Student: The target is an Hpt domain-containing protein from Caulobacteraceae. Its sequence, possibly just one domain, is: MSTDPLAALKRRFLDRCREDHDRLTAGLAGEELDRLVHRLAGIAGSFGFVELGETAARIDMARSEGVMPSRGDLEALSRALEALRDPDRSGAR

The starting binder is a nanobody, numbered sequentially rather than by an antibody scheme: QVQLQESGGGLVQAGGSLRLSCAASGSIDPIVNATWYRQAPGKQREWVATMLVFGITKYASSVEGRFTLSRDNAKNTVYLQMNSLKPEDTAVYYCNLMTIDDEYWGQGTQVTVSS

Where does it sit?

Tutor: On a helical surface of the target, formed by L6, L9, R12, F13 and R16 together with H38, R39, G42, I43, S46 and F47. All structures and outcomes here are computed by modelling, with nothing measured in a lab.

Student: The starting sequence is our working design. What does D29->L/D101->T do to it?

Tutor: The pair is computed to be unfavorable, so we drop it. The binder's D29, in CDR1, forms a salt bridge with the target's R12, and D101, in CDR3, pairs with R12 and R16. Leucine and threonine only graze the target's arginines, so lost charge pairing is a plausible cause.

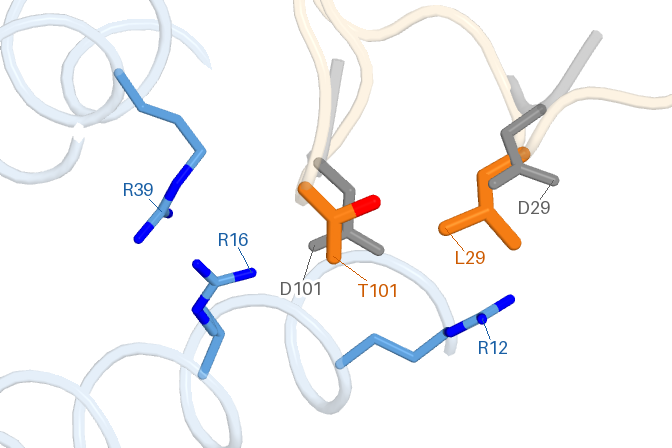
D29->L/D101->T near the target's R12, R16 and R39, with old side chains gray, new ones orange and target residues blue. Here and below, any dashes link polar atoms that lie close in one sampled model; a bond that most other predictions lack is treated as absent in the text.

Student: And D101->T alone?

Tutor: That comes out neutral and is not kept. Threonine rests against the target's R16 without a salt bridge, and the binder's V32 loses its backbone hydrogen bond to the target's S46. This points to D29->L, alone or in combination, as the earlier problem.

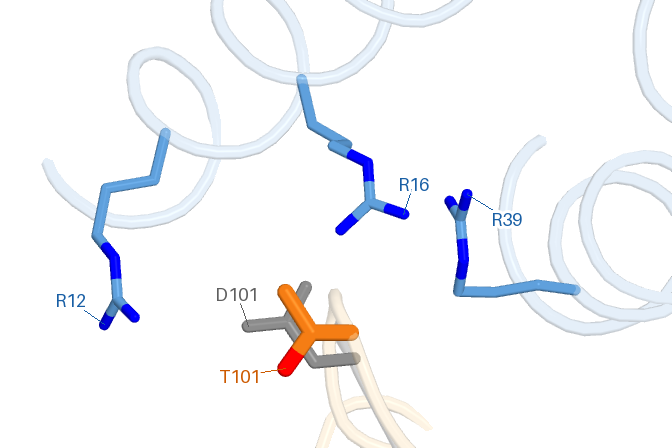
D101->T with the target's R12, R16 and R39.

Student: What about N33->S in CDR1?

Tutor: The computed effect is neutral, so asparagine stays. Serine makes less contact with the target's G42 but still hydrogen-bonds to its backbone, which may be enough.

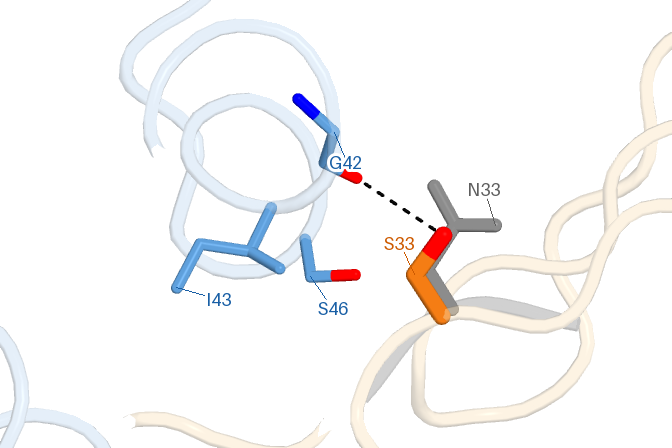
N33->S with the target's G42, I43 and S46.

Student: How does F54->G in CDR2 fare?

Tutor: It is computed to be favorable and enters the working design. Phenylalanine lies against the target's L6, S46 and F47, whereas glycine makes no lasting contact. The binder's V32 also loses its hydrogen bond to S46, and L52 its contact there. These losses don't explain the gain.

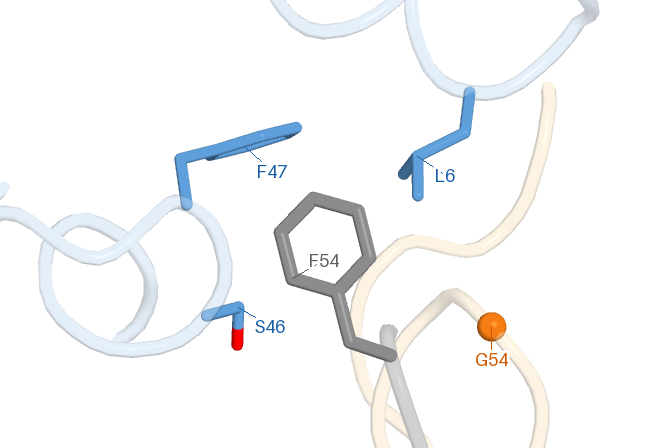
F54->G with the target's L6, S46 and F47.

Student: What happens with N33->R/M98->W?

Tutor: Together they are computed to be favorable, and both carry forward. In CDR3, methionine touches the target's R39, G42 and I43, and tryptophan extends that reach to H38. R33 keeps the hydrogen bond to the G42 backbone, though not the one asparagine makes to S46 in this background. The binder's V32 and L52 regain their S46 contacts. A broad ring plausibly suits the flat surface over a glycine, but this design cannot divide the credit.

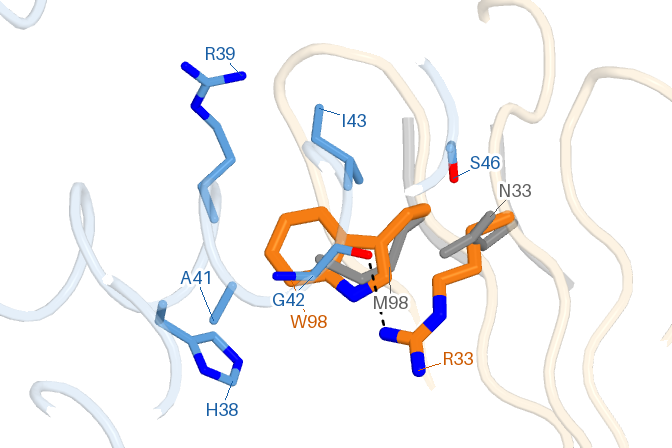
N33->R/M98->W with the target's H38, R39, G42, I43 and S46.

Student: And P30->R in CDR1?

Tutor: It is neutral in the prediction, and proline stays. Both side chains lean on the target's L9, so that contact apparently doesn't need proline's ring.

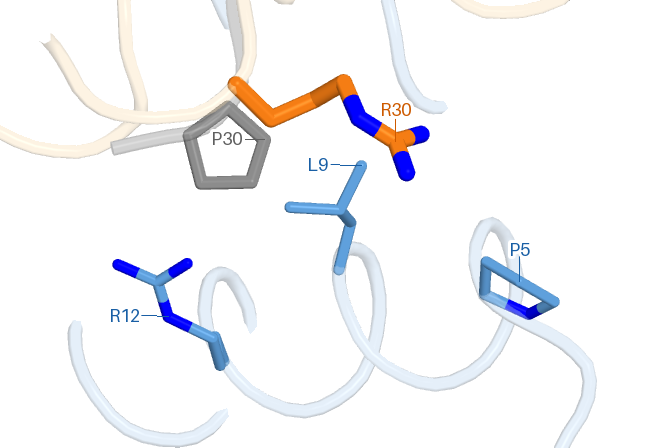
P30->R with the target's L9 and R12.

Student: What does R33->K/T99->S do?

Tutor: This pair is also computed to be neutral and is left out. Lysine donates a hydrogen bond to the target's G42 backbone just as arginine does. In CDR3, serine only brushes the target's I43, like the threonine it replaces.

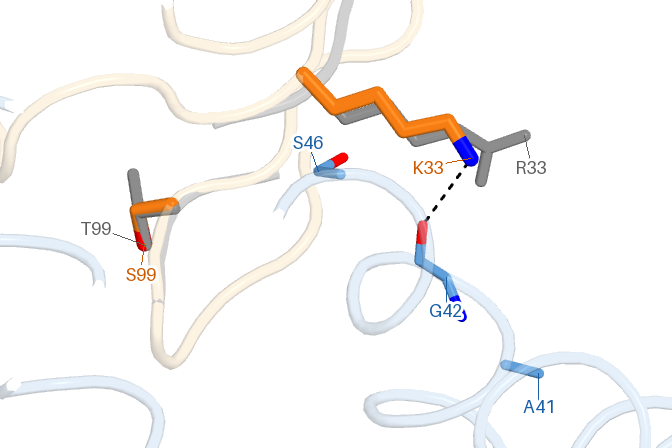
R33->K/T99->S with the target's A41, G42 and S46.

Student: Suppose we take G54->R?

Tutor: The prediction is essentially unchanged, so glycine remains. Where glycine hardly reaches the target's L6, arginine rests on it and hydrogen-bonds to the S46 backbone. The binder's V53 gains a backbone hydrogen bond to S46 too. The added contacts bring no benefit, but they show that a long side chain fits here.

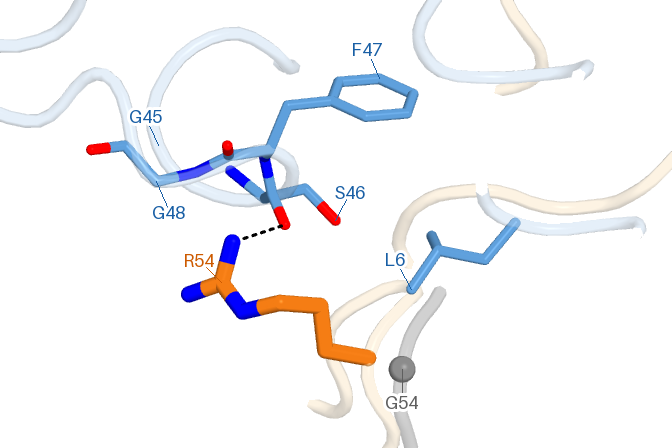
G54->R with the target's L6, S46 and F47.

Student: What about V32->W/W98->D?

Tutor: That design is computed to be strongly unfavorable and is discarded. V32 in CDR1 nestles against the target's I43 and F47 and hydrogen-bonds through its backbone to S46. Tryptophan there touches L9, G42, I43 and S46, but loses F47 and that bond. D98 trades the ring's broad coverage for a salt bridge with the target's R39. Some contacts appear elsewhere, while the binder's R33 loses its bond to G42, and L52 and V53 leave S46. The interface seems to rearrange, and either mutation could be responsible.

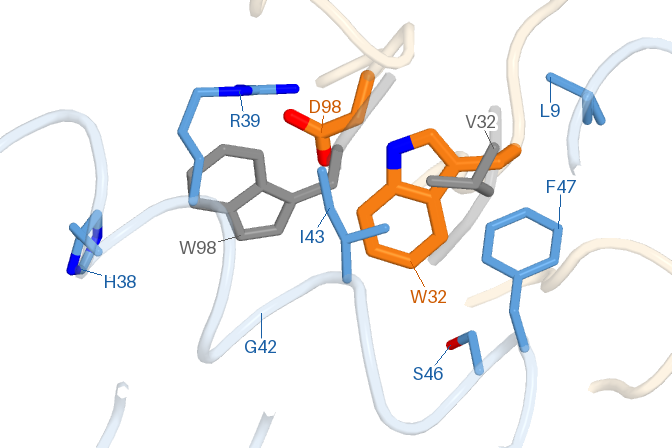
V32->W/W98->D with the target's L9, H38, R39, G42, I43, S46 and F47.

Student: And W98->H?

Tutor: It is computed to be unfavorable, so tryptophan stays. Histidine still covers the target's G42 and I43 but no longer H38 or R39, and the binder's I100 loses contact with the target's F47. The smaller ring probably spans too little of the helix.

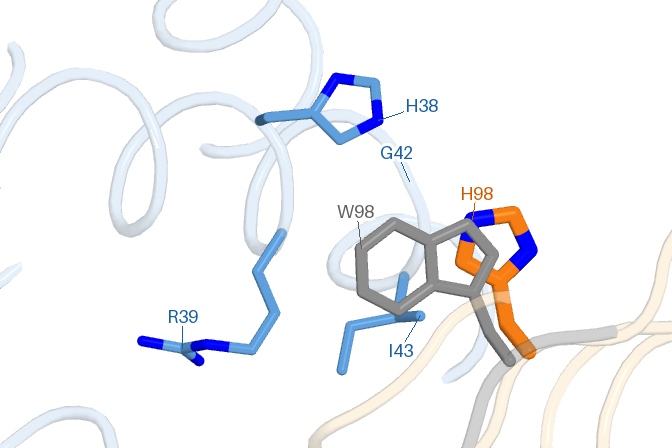
W98->H with the target's H38, R39, G42 and I43.

Student: How does R33->S turn out?

Tutor: Neutral by computation, and we keep arginine. Serine now only skims the target's G42 and S46, without the hydrogen bond to G42. That bond seems dispensable, which suggests tryptophan supplies most of the gain from N33->R/M98->W.

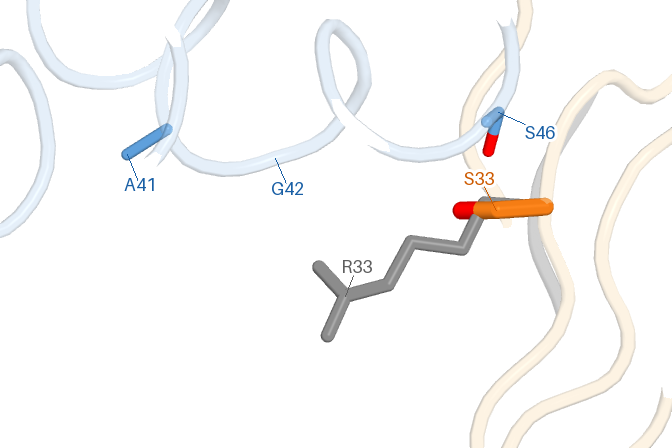
R33->S with the target's A41, G42 and S46.

Student: What comes of L52->N/W98->Q?

Tutor: The combination is computed to be unfavorable and is set aside. In CDR2, asparagine touches the target's S46 as leucine does. Glutamine keeps only I43 out of tryptophan's partners. The binder's V32 loses its bond to S46, and I100 exchanges the target's F47 for L9. Lost coverage at position 98 is the likelier cause, though this pair cannot prove it.

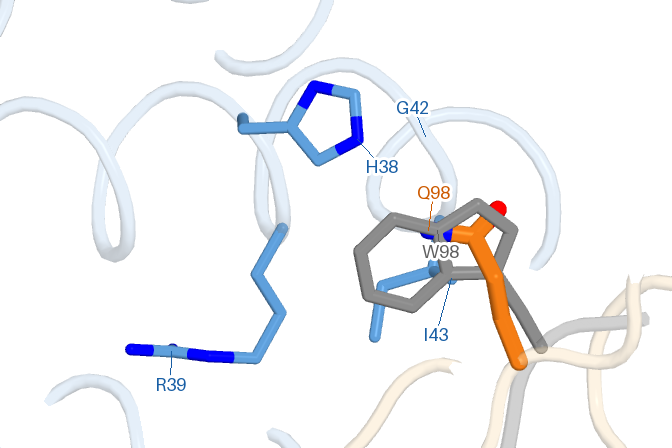
W98->Q with the target's H38, R39, G42 and I43.

Student: And L52->F/W98->L?

Tutor: Here the computed result is strongly unfavorable, and neither is kept. Phenylalanine still meets the target's S46, but the binder's V32 and V53 lose their hold on it. Leucine reaches G42 and I43 while missing H38 and R39. Crowding near S46 may add to the cost of losing tryptophan.

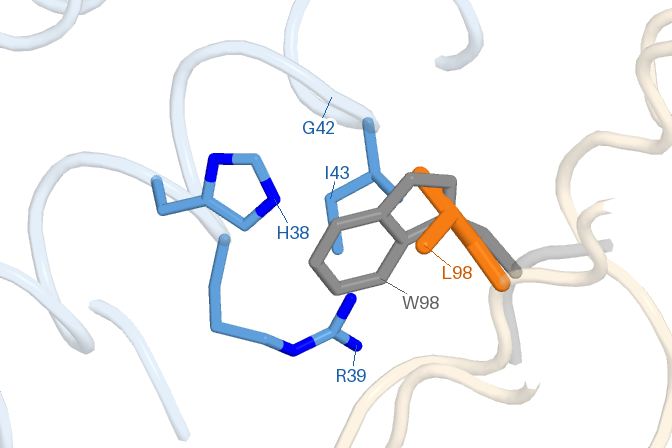
W98->L with the target's H38, R39, G42 and I43.

Student: What does D29->R/P30->A do in CDR1?

Tutor: It is computed to be unfavorable, leaving the working design as it is. R29 loses aspartate's salt bridge to the target's R12 and finds no stable partner. Alanine makes only glancing contact with L9, where proline sits snugly. The binder's D101 picks up R12, evidently without compensating. Charge repulsion and weaker nonpolar contact could both contribute.

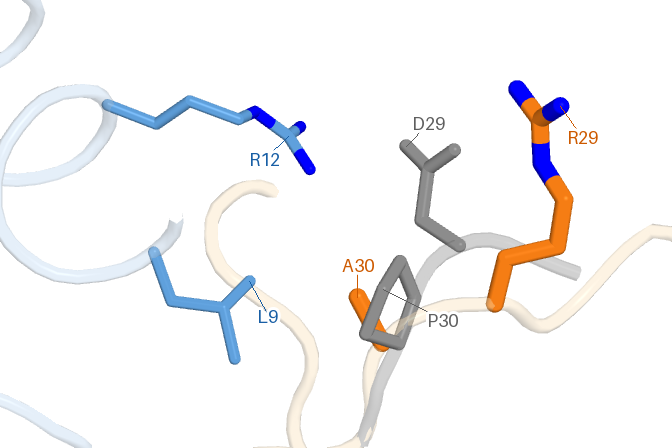
D29->R/P30->A with the target's L9 and R12.

Student: What about W98->Q by itself?

Tutor: Alone it is computed to be unfavorable, so it is dropped. Glutamine touches the target's G42 and I43 but gives up H38 and R39, although the binder's I100 gains the target's L9. This mutation could account for the setback with L52->N/W98->Q.

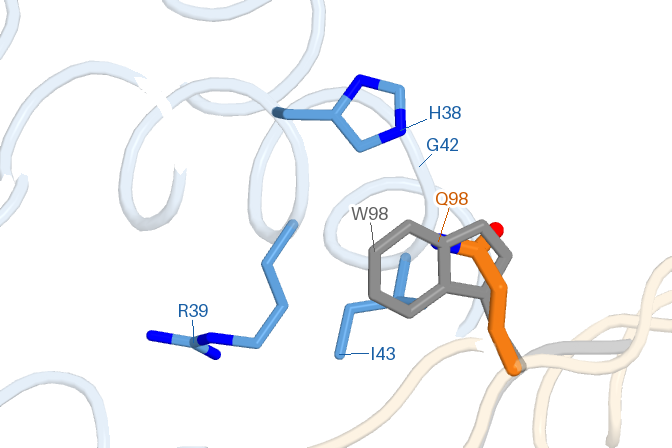
W98->Q with the target's H38, R39, G42 and I43.

Student: And V53->I/W98->R?

Tutor: The pair is computed to be unfavorable and is not adopted. In CDR2, isoleucine keeps valine's contacts with the target's L6, S46 and F47. Arginine covers G42 and I43 and hydrogen-bonds to H38, including its backbone, but loses R39. Those bonds apparently don't replace the ring, though an effect of isoleucine cannot be excluded.

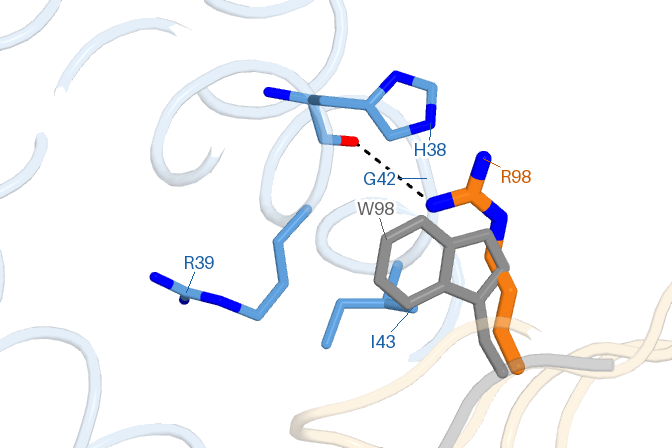
W98->R with the target's H38, R39, G42 and I43.

Student: What about L52->N by itself?

Tutor: This mutation is computed to be favorable and joins the working design. Like leucine, asparagine lies against the target's S46. The changes are elsewhere: the binder's V53 swaps its close contact with S46 for a backbone hydrogen bond, and I100 gains the target's L9. A polar neighbor may help the loop settle beside the serine. Paired with W98->Q, this benefit is hidden.

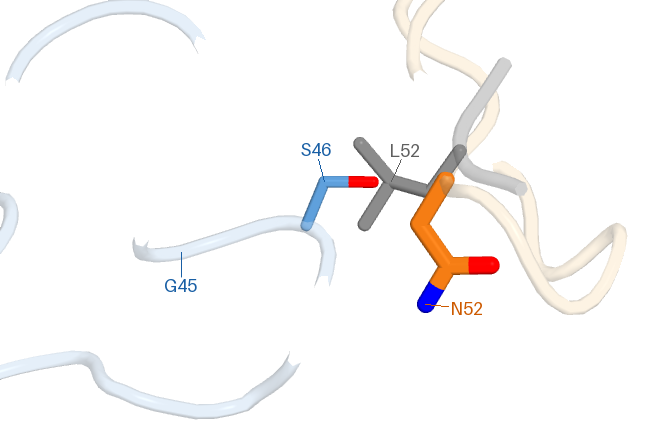
L52->N with the target's G45 and S46.

Student: And P30->V?

Tutor: It is computed to be neutral, so proline stays. Valine preserves the contact with the target's L9, while the binder's V32 and I100 lose theirs at no evident cost.

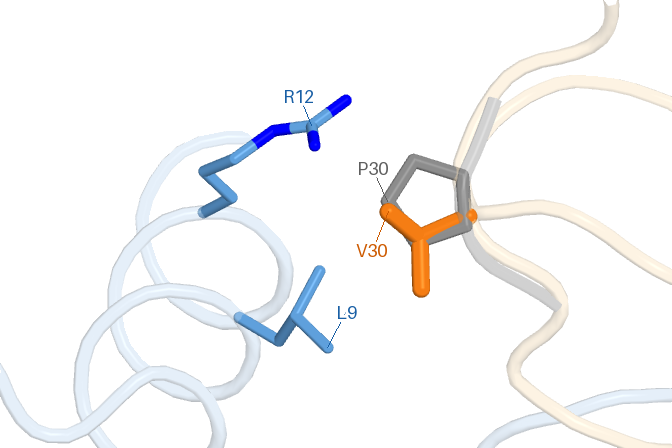
P30->V with the target's L9 and R12.

Student: Which design is best overall?

Tutor: The one carrying N33->R/L52->N/F54->G/M98->W. It is computed to be far more favorable than the start, with a confidently predicted interface: QVQLQESGGGLVQAGGSLRLSCAASGSIDPIVRATWYRQAPGKQREWVATMNVGGITKYASSVEGRFTLSRDNAKNTVYLQMNSLKPEDTAVYYCNLWTIDDEYWGQGTQVTVSS

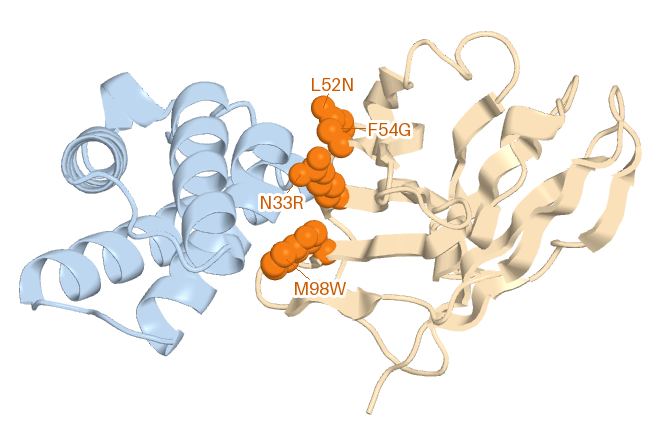
The final complex, with the target pale blue, the binder pale orange and side chains that differ from the start as orange spheres.

Student: So what does this target want from a binder?

Tutor: Most clearly, the predictions favor tryptophan at binder position 98, spanning the target's H38, R39, G42 and I43. Every design that replaces it does worse.

Around it, the binder's P30, V32, V53 and I100 cover the nonpolar patch of L6, L9, I43 and F47. Backbone hydrogen bonds join V32 and V53 to the target's S46, and I100 to R39, while the binder's E103 bonds to H38. In CDR2, the predictions favor asparagine over leucine at 52, and glycine over phenylalanine at 54, where arginine also fits.

Aspartate at 29 looks worth keeping near the target's R12, though that salt bridge is absent from the final model and the evidence comes from paired mutations. Positions 30 and 33 tolerate several side chains, and D101 can give up its salt bridge to the target's R16. The predictions argue against smaller or non-aromatic residues at 98 and, less certainly, against bulky aromatics at 32 or 52 and a positive charge at 29.